Biochemist: The target is a MADF domain-containing protein from Liparis tanakae, possibly just one domain of it: MNAIEELLSEEVRRYEHLYNPSMAGYKDAQMASNSWREISSNVVLAVDLCLKMWRKLRDKYVREKKAILLPFVIAFLVGRTCI

The starting design is an antibody Fv, numbered sequentially along each chain: VH: QVQLQQSDAELVKPGASVKISCKASGYTFTWYTMHWAKQKPEQGLEWIGYITPLFGIAKYNEKFKGKATLTADKSSSTAYMQLNSLTSEDSAVYFCKRGFRDHWGQGTTLTVSS VL: DIQMTQSPASLSVSVGETVTITCRASENIDDDLAWYQQKQGKSPQLLVYAADSLADGVPSRFSGSGSGTQYSLKINSLQSEDFGSYYCQHDDITYQTFGGGTRLEIK

The predicted pose of the binder on its target:
């Protein structure tokens, strides 16, 4: 991943409700909207750019692993905080 | 319901500058980039660049650096493209476009005439 | 800079025929490719995004395919309203390049 992709991944990780079905606020449109505004501000990219990059990163990991979305979520978390 | 309304056609002299507007409605203006493209008659499309209205940051096709300046006014939900030092090569239809998917403006015809 | 080579430049075809338009990128573009239709005097309209995803309201006779450096737009059972110009676009965050276009004429 390049530096912008790494920064975006770090920011998305802070808003677990965007990708974890077990979290309060999962699929809550207003919470998602608020989180993407914060991510957009912190990475200095328009929301549409953040979403385009995020979908590419997610699709790439799913395609390469040919696996369940749960490993994709774990890979994001582990990539920065791996034990 | 997304609408991009561009300013009227312009007839200008060589060497002048022009500023084309693109007023957006029906969506959150600051969430999307605004792109600009050039199309000469009976020719293909060229990407000029995009502006990120939230931050006022533009990216340009290298061909158009120095020619085009992209700006946005968040309070009026309007994007602008200024074209400088006009020549006959700048005569074209110019489109604004929201983001990377659909929703184009209707086009603004620029005629640079001696 | 990524170059997009679109072919053919023009086609004359009859209603009911199947048409394929191709777009070749100078390097891998990771499916960051869109297809547009443009009628004379009108703005372009999105047909396909992300190489193979059909835009809302686009008839199922249109389809996109390809990966890497080679992409195609296919139109099955051509209708009279399908004539016009078609463009591919590499629409990456950093680089954006249109193909040269394909003029589709009714024979």
């Amino acid at each position: 991943m390049n530096a912008i992709e790494e920064l975006l991944s770090e920011e998305v990780r802070r808003y677990e409700h965007l990708y974890n079905p077990s979290m309060a606020g999962y699929k809550d449109a207003q919470m998602a909207s608020n989180s993407w505004r914060e991510i957009s501000s912190n990475v200095v990219l328009a929301v549409d750019l953040c979403l385009k990059m995020w979908r590419k990163l997610r699709d790439k990991y799913v395609r390469e692993k040919k696996a369940i979305l749960l490993p994709f979520v774990i890979a994001f978390l582990v990539g920065r905080t791996c034990i | 319901q997304v609408q991009l309304q561009q300013s009227d056609a312009e007839l200008v002299k060589p060497g002048a500058s022009v500023k084309i507007s693109c007023k957006a409605s029906g969506y959150t203006f600051t969430w999307y980039t605004m792109h600009w493209a050039k199309q000469k008659p009976e020719q293909g499309l060229e990407w000029i660049g995009y502006i990120t209205p939230l931050f006022g940051i533009a990216k340009y096709n290298e061909k158009f650096k120095g020619k085009a300046t992209l700006t946005a006014d968040k309070s009026s939900s309007t994007a602008y493209m200024q074209l400088n030092s006009l020549t006959s090569e700048d005569s074209a239809v110019y489109f604004c476009k929201r983001g990377f998917r659909d929703h184009w403006g209707q086009g603004t015809t620029l005629t640079v005439s001696s | 800079d990524i170059q997009m080579t679109q072919s053919p430049a023009s086609l004359s075809v009859s209603v009911g025929e199947t048409v394929t338009i191709t777009c070749r990128a100078s390097e891998n573009i990771d499916d960051d490719l869109a297809w547009y239709q443009q009628k004379q005097g009108k703005s372009p309209q999105l047909l396909v995004y992300a190489a193979d995803s059909l835009a809302d309201g686009v008839p199922s006779r249109f389809s996109g395919s390809g990966s890497g450096t080679q992409y195609s737009l296919k139109i099955n059972s051509l209708q009279s309203e399908d004539f016009g110009s078609y463009y591919c676009q590499h629409d990456d965050i950093t680089y954006q390049t249109f193909g040269g276009g394909t003029r589709l004429e009714i024979k």

How does it sit?

Structural biologist: The heavy CDR-H1 loop hydrogen-bonds to target Val47 and Asp48. Heavy Tyr50, heavy Phe100 and light Ile93 surround target Leu49, while heavy Phe55 covers the target's Val44–Leu45 loop. Light Asp32 pairs with target Lys52 and Lys56, and light Asp91 with Lys52. All the structures and effects we discuss are model predictions, untested by experiment.

Biochemist: What does heavy T52S do?

Structural biologist: Predicted binding is stronger. Thr52 rests against target Ala46, whereas serine only grazes Ala46 and Leu49. Losing a methyl group may ease a tight fit, though the contacts show no obvious gain. This becomes the best design so far.

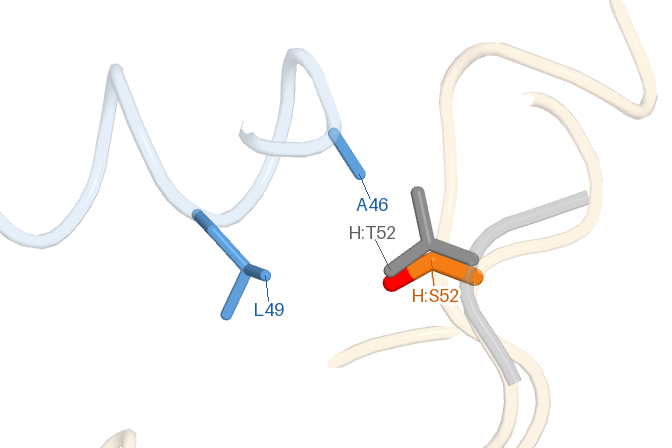
Heavy T52S beside target Ala46 and Leu49, with the old side chain gray, the new one orange and target residues blue. These views use one predicted model apiece and draw its polar contacts as dashes; the text counts only contacts that most of the models share.

Biochemist: And heavy F55L with light I93L?

Structural biologist: Predicted binding weakens. Both leucines keep their predecessors' partners: target Val44 and Leu45 for heavy 55, and Leu49, Lys52 and Met53 for light 93. Elsewhere, heavy Trp31 gains packing and light Asp30 a hydrogen bond, but Trp31 loses its backbone bond to target Val47. Neither substitution can be blamed individually.

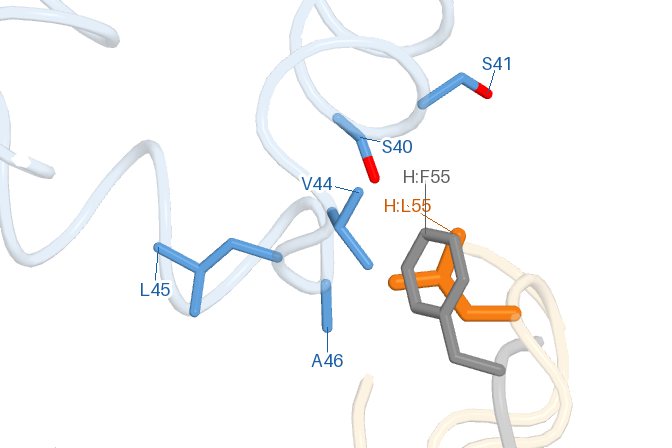
Heavy F55L near target Val44 and Leu45.

Biochemist: What about light I93T alone?

Structural biologist: Predicted binding is essentially unchanged. The smaller threonine still meets target Leu49 and Lys52 but loses Met53, so that contact seems dispensable. Isoleucine stays.

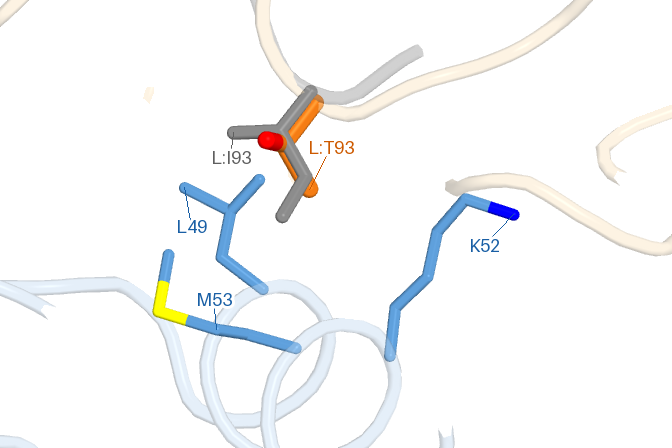
Light I93T with target Leu49, Lys52 and Met53.

Biochemist: Heavy I57F?

Structural biologist: That gives weaker predicted binding. In CDR-H2, Ile57 just brushes target Val44, and phenylalanine finds no lasting partner. So small a loss hardly explains the result.

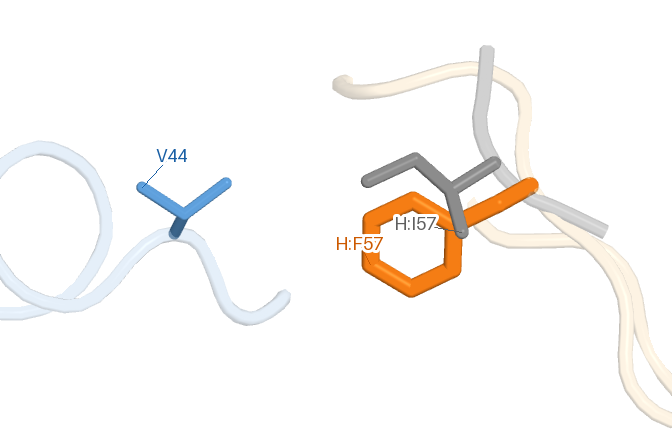
Heavy I57F near target Val44.

Biochemist: How does light D32Y fare?

Structural biologist: Predicted binding is much weaker, and the variant cannot be placed reliably on the target. Asp32 in CDR-L1 forms salt bridges to target Lys52 and Lys56. Tyrosine removes that charge and adds bulk, and either could be costly.

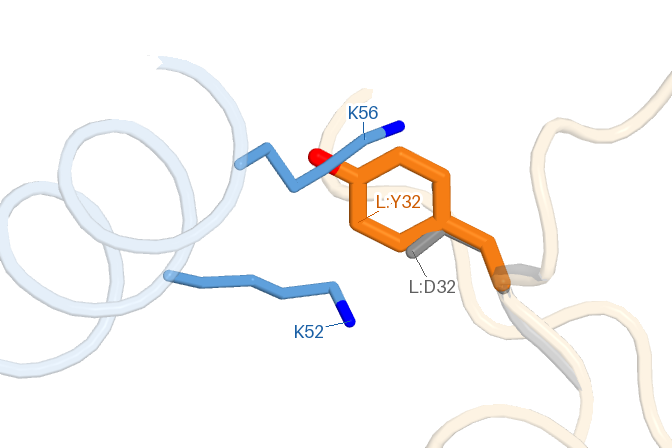
Light D32Y laid onto the earlier design's pose, with target Lys52 and Lys56.

Biochemist: And heavy R101H?

Structural biologist: It makes no real difference to predicted binding. Arg101 in CDR-H3 lies near target Arg55, while histidine makes no persistent contact. Any repulsion between the arginines appears minor, and Arg101 remains.

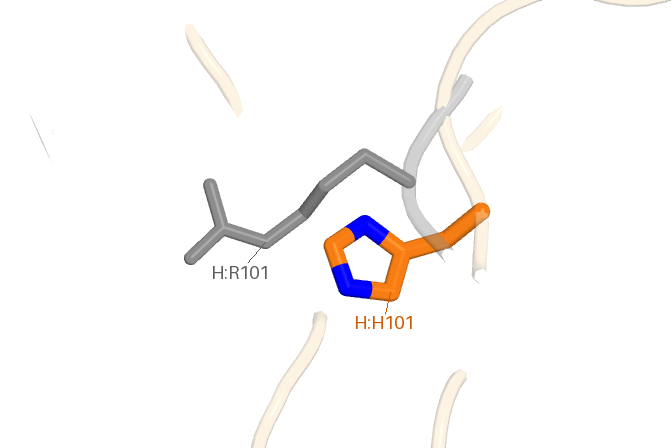
Heavy R101H, with the old binder laid onto the new pose and no target residue close enough to draw.

Biochemist: What happens with heavy F55V plus heavy R101Q?

Structural biologist: Together they weaken predicted binding. Valine scarcely reaches target Val44 and loses Leu45, while glutamine skims Arg55. Since position 101 tolerates histidine, I suspect the lost hydrophobic packing, but this pair cannot prove it.

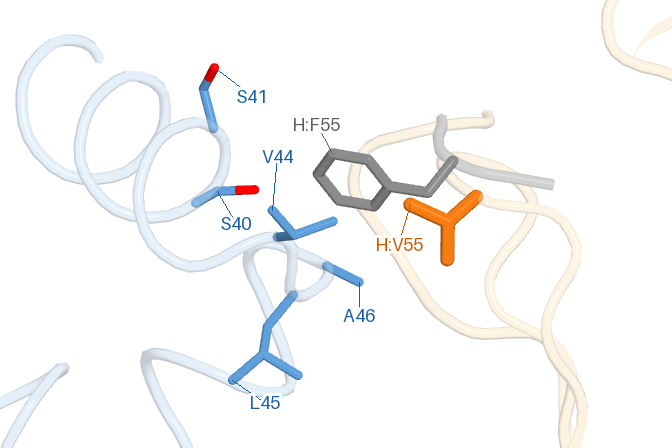
Heavy F55V near target Val44 and Leu45.

Biochemist: Heavy F100N?

Structural biologist: Binding is predicted to be weaker. The CDR-H3 ring lies against target Asp48, Leu49 and Lys52. Asparagine keeps Lys52 and hydrogen-bonds to the Asp48 backbone, but that apparently cannot repay the lost nonpolar contact with Leu49.

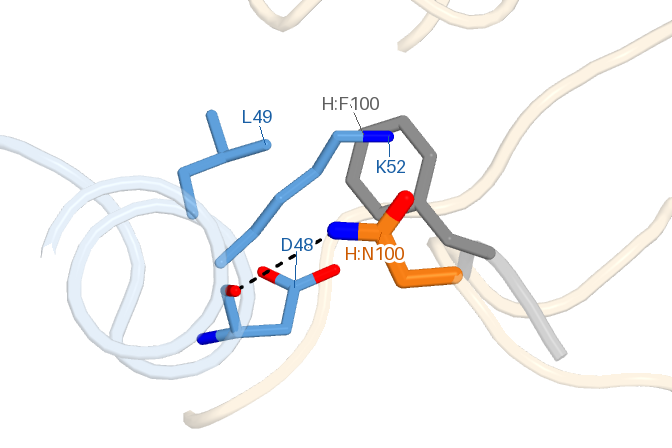
Heavy F100N with target Asp48, Leu49 and Lys52.

Biochemist: And its neighbor, heavy G99D?

Structural biologist: Predicted binding is far weaker, with no dependable pose. Gly99 lightly touches target Asp48. Aspartate could crowd that spot, repel Asp48 or disturb a loop shape that needs glycine.

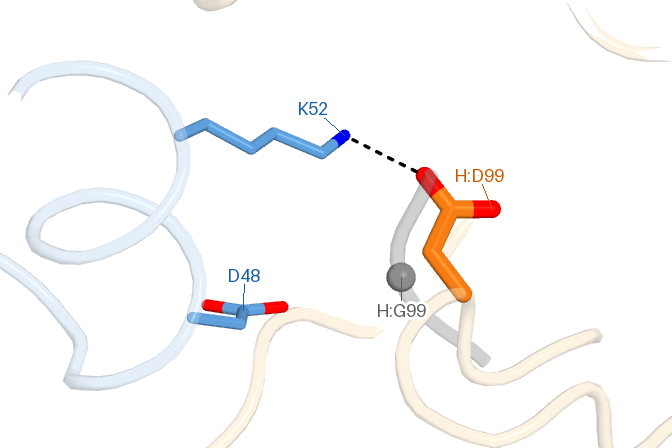
Heavy G99D near target Asp48 and Lys52.

Biochemist: What about heavy Y50F with light D32E?

Structural biologist: The pair shows weaker predicted binding. Phenylalanine contacts target Leu49 as tyrosine does. Glutamate keeps the salt bridge to target Lys56 but loses the one to Lys52, so side-chain length may matter as well as charge. The missing tyrosine hydroxyl could also contribute.

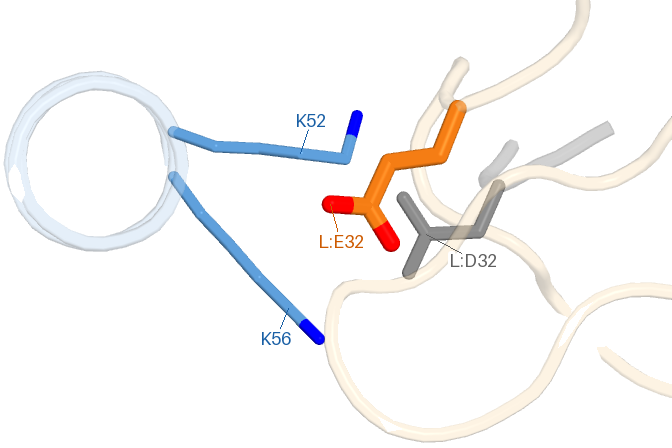
Light D32E with target Lys52 and Lys56.

Biochemist: Heavy Y32R together with heavy T33E?

Structural biologist: Predicted binding becomes much weaker, and no convincing pose emerges. Originally, Tyr32 leans on target Asp48, while Thr33 hydrogen-bonds to it through both backbone and side chain and touches Leu49. Glutamate might repel Asp48, but the two effects cannot be separated.

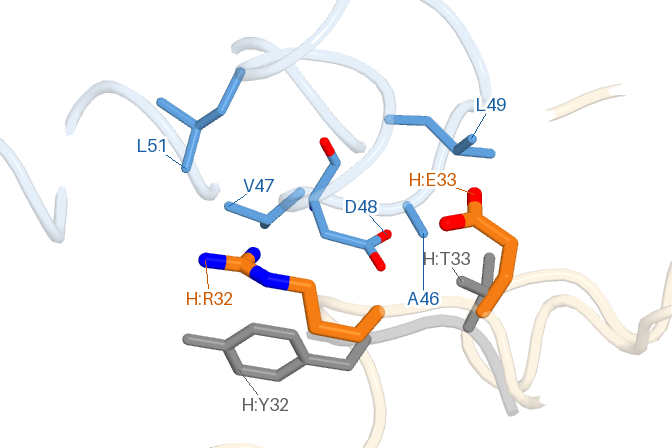
Heavy Y32R and T33E laid onto the earlier design's pose, near target Val47, Asp48 and Leu49.

Biochemist: And heavy T33N by itself?

Structural biologist: This is also far weaker in predicted binding, with the placement uncertain. Asparagine can form hydrogen bonds, but probably cannot reproduce threonine's compact fit against target Asp48 and Leu49.

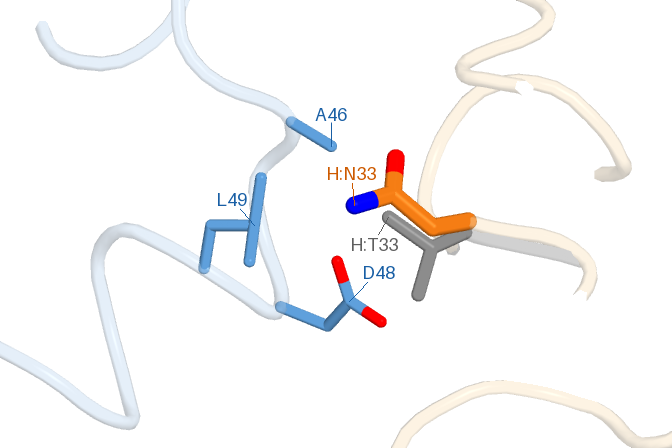
Heavy T33N laid onto the earlier design's pose, with target Ala46, Asp48 and Leu49.

Biochemist: What does heavy Y32D do?

Structural biologist: It strengthens predicted binding. Aspartate touches target Asp48 as tyrosine does, but now brings like charges together, so the contacts don't explain the gain. It joins heavy Ser52 in the best design so far.

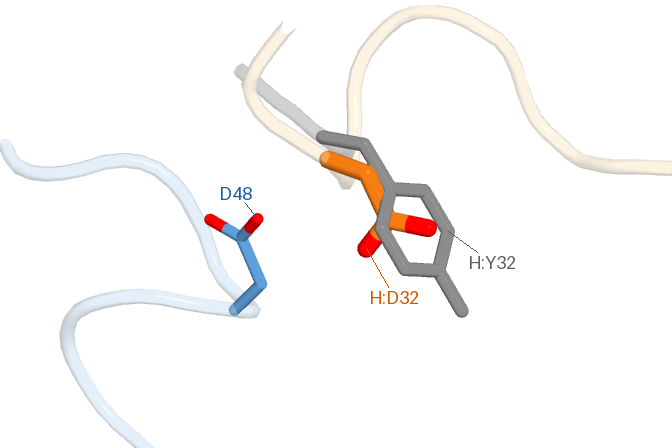
Heavy Y32D beside target Asp48.

Biochemist: Heavy W31D?

Structural biologist: Here predicted binding is stronger. Tryptophan lies against target Ser33 and Val47. Aspartate gives up Ser33, keeps Val47 and the backbone bonds to Val47 and Asp48, and forms a salt bridge with target Arg37. Heavy Thr28 also gains a hydrogen bond to Arg37. Engaging that arginine plausibly explains the improvement, and Asp31 is carried forward.

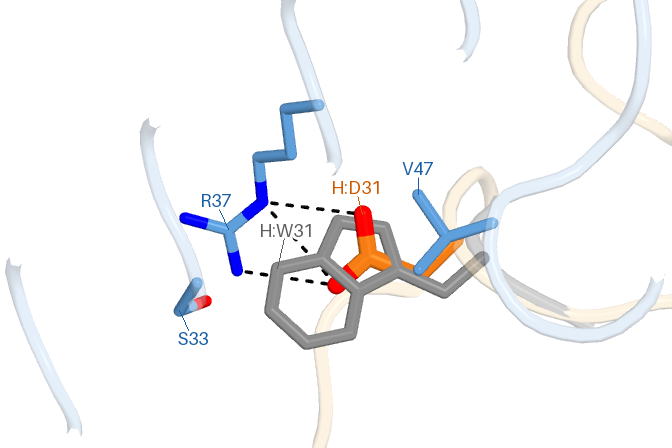
Heavy W31D with target Ser33, Arg37 and Val47.

Biochemist: And light I93T combined with light T94F?

Structural biologist: This variant has stronger predicted binding. Thr93 again keeps target Leu49 and Lys52 while releasing Met53. Next door in CDR-L3, Thr94 has no stable partner, but phenylalanine reaches target Leu45 and Met53. Because I93T alone is neutral in an earlier background, the new hydrophobic contact is the likelier cause. Both substitutions are kept.

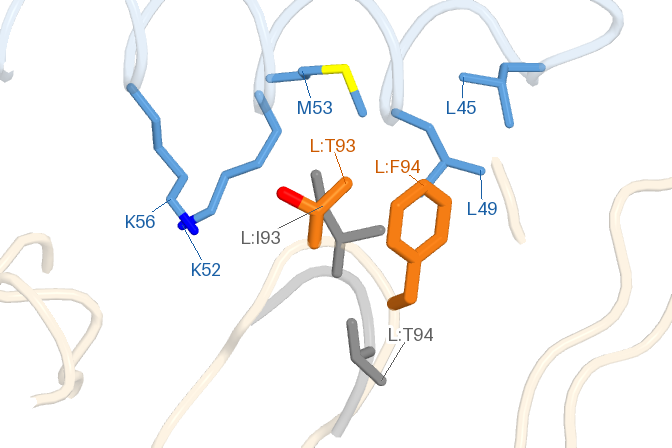
Light I93T and T94F with target Leu45, Leu49, Lys52 and Met53.

Biochemist: What about heavy F55A with light D31Y?

Structural biologist: Predicted binding comes out weaker. Phe55 now covers target Ser41, Val44 and Leu45, and alanine loses them all. Light Tyr31 settles against target Arg63, which aspartate only brushes. Heavy Phe100 gains a backbone hydrogen bond to target Asp48, while heavy Tyr50 loses Leu49. Lost packing is a plausible cause, although neither substitution is isolated.

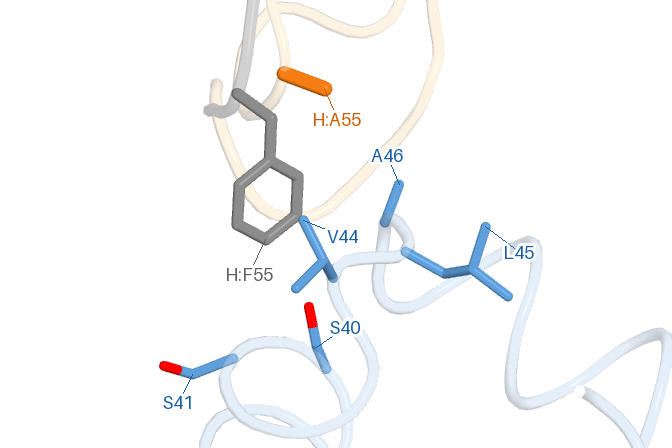
Heavy F55A near target Ser41, Val44 and Leu45.

Biochemist: Which design is best overall?

Structural biologist: The one with heavy W31D, Y32D and T52S, plus light I93T and T94F. Its predicted binding is much stronger than the starting design's, and its interface is modelled with confidence.

Its sequence is: VH: QVQLQQSDAELVKPGASVKISCKASGYTFTDDTMHWAKQKPEQGLEWIGYISPLFGIAKYNEKFKGKATLTADKSSSTAYMQLNSLTSEDSAVYFCKRGFRDHWGQGTTLTVSS VL: DIQMTQSPASLSVSVGETVTITCRASENIDDDLAWYQQKQGKSPQLLVYAADSLADGVPSRFSGSGSGTQYSLKINSLQSEDFGSYYCQHDDTFYQTFGGGTRLEIK

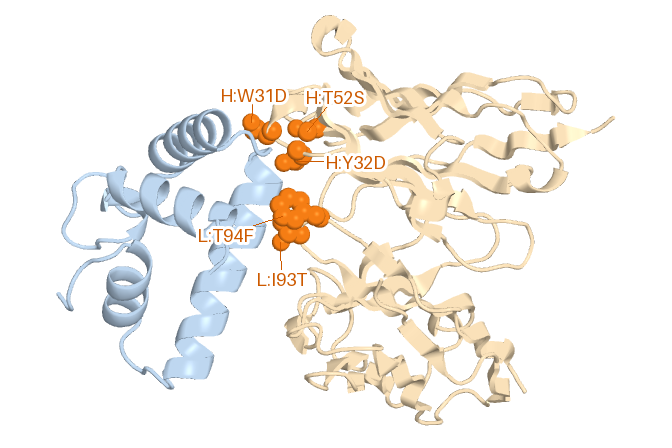
The final complex, with the target pale blue, the binder pale orange and side chains that differ from the start as orange spheres.

Biochemist: So what does this target want from a binder?

Structural biologist: The predictions favor nonpolar contacts flanked by well-placed acids. Heavy Thr33 holds target Asp48, and heavy Tyr50 and Phe100 enclose Leu49. Light Phe94 covers target Leu45 and Met53, and heavy Phe55 covers the Val44–Leu45 loop, although its replacements all come paired with other changes. Aspartates suit the basic edges: heavy Asp31 for target Arg37, and light Asp32, Asp91 and Asp92 for Lys52 and Lys56. Heavy Ser52 and Asp32 are also favored, for less clear reasons, while heavy 101 and light 93 allow some latitude.

The predictions argue against replacing heavy Thr33 or Gly99 with longer polar residues, trading the heavy Phe100 ring for a small polar group, or putting an aromatic at light 32 or heavy 57.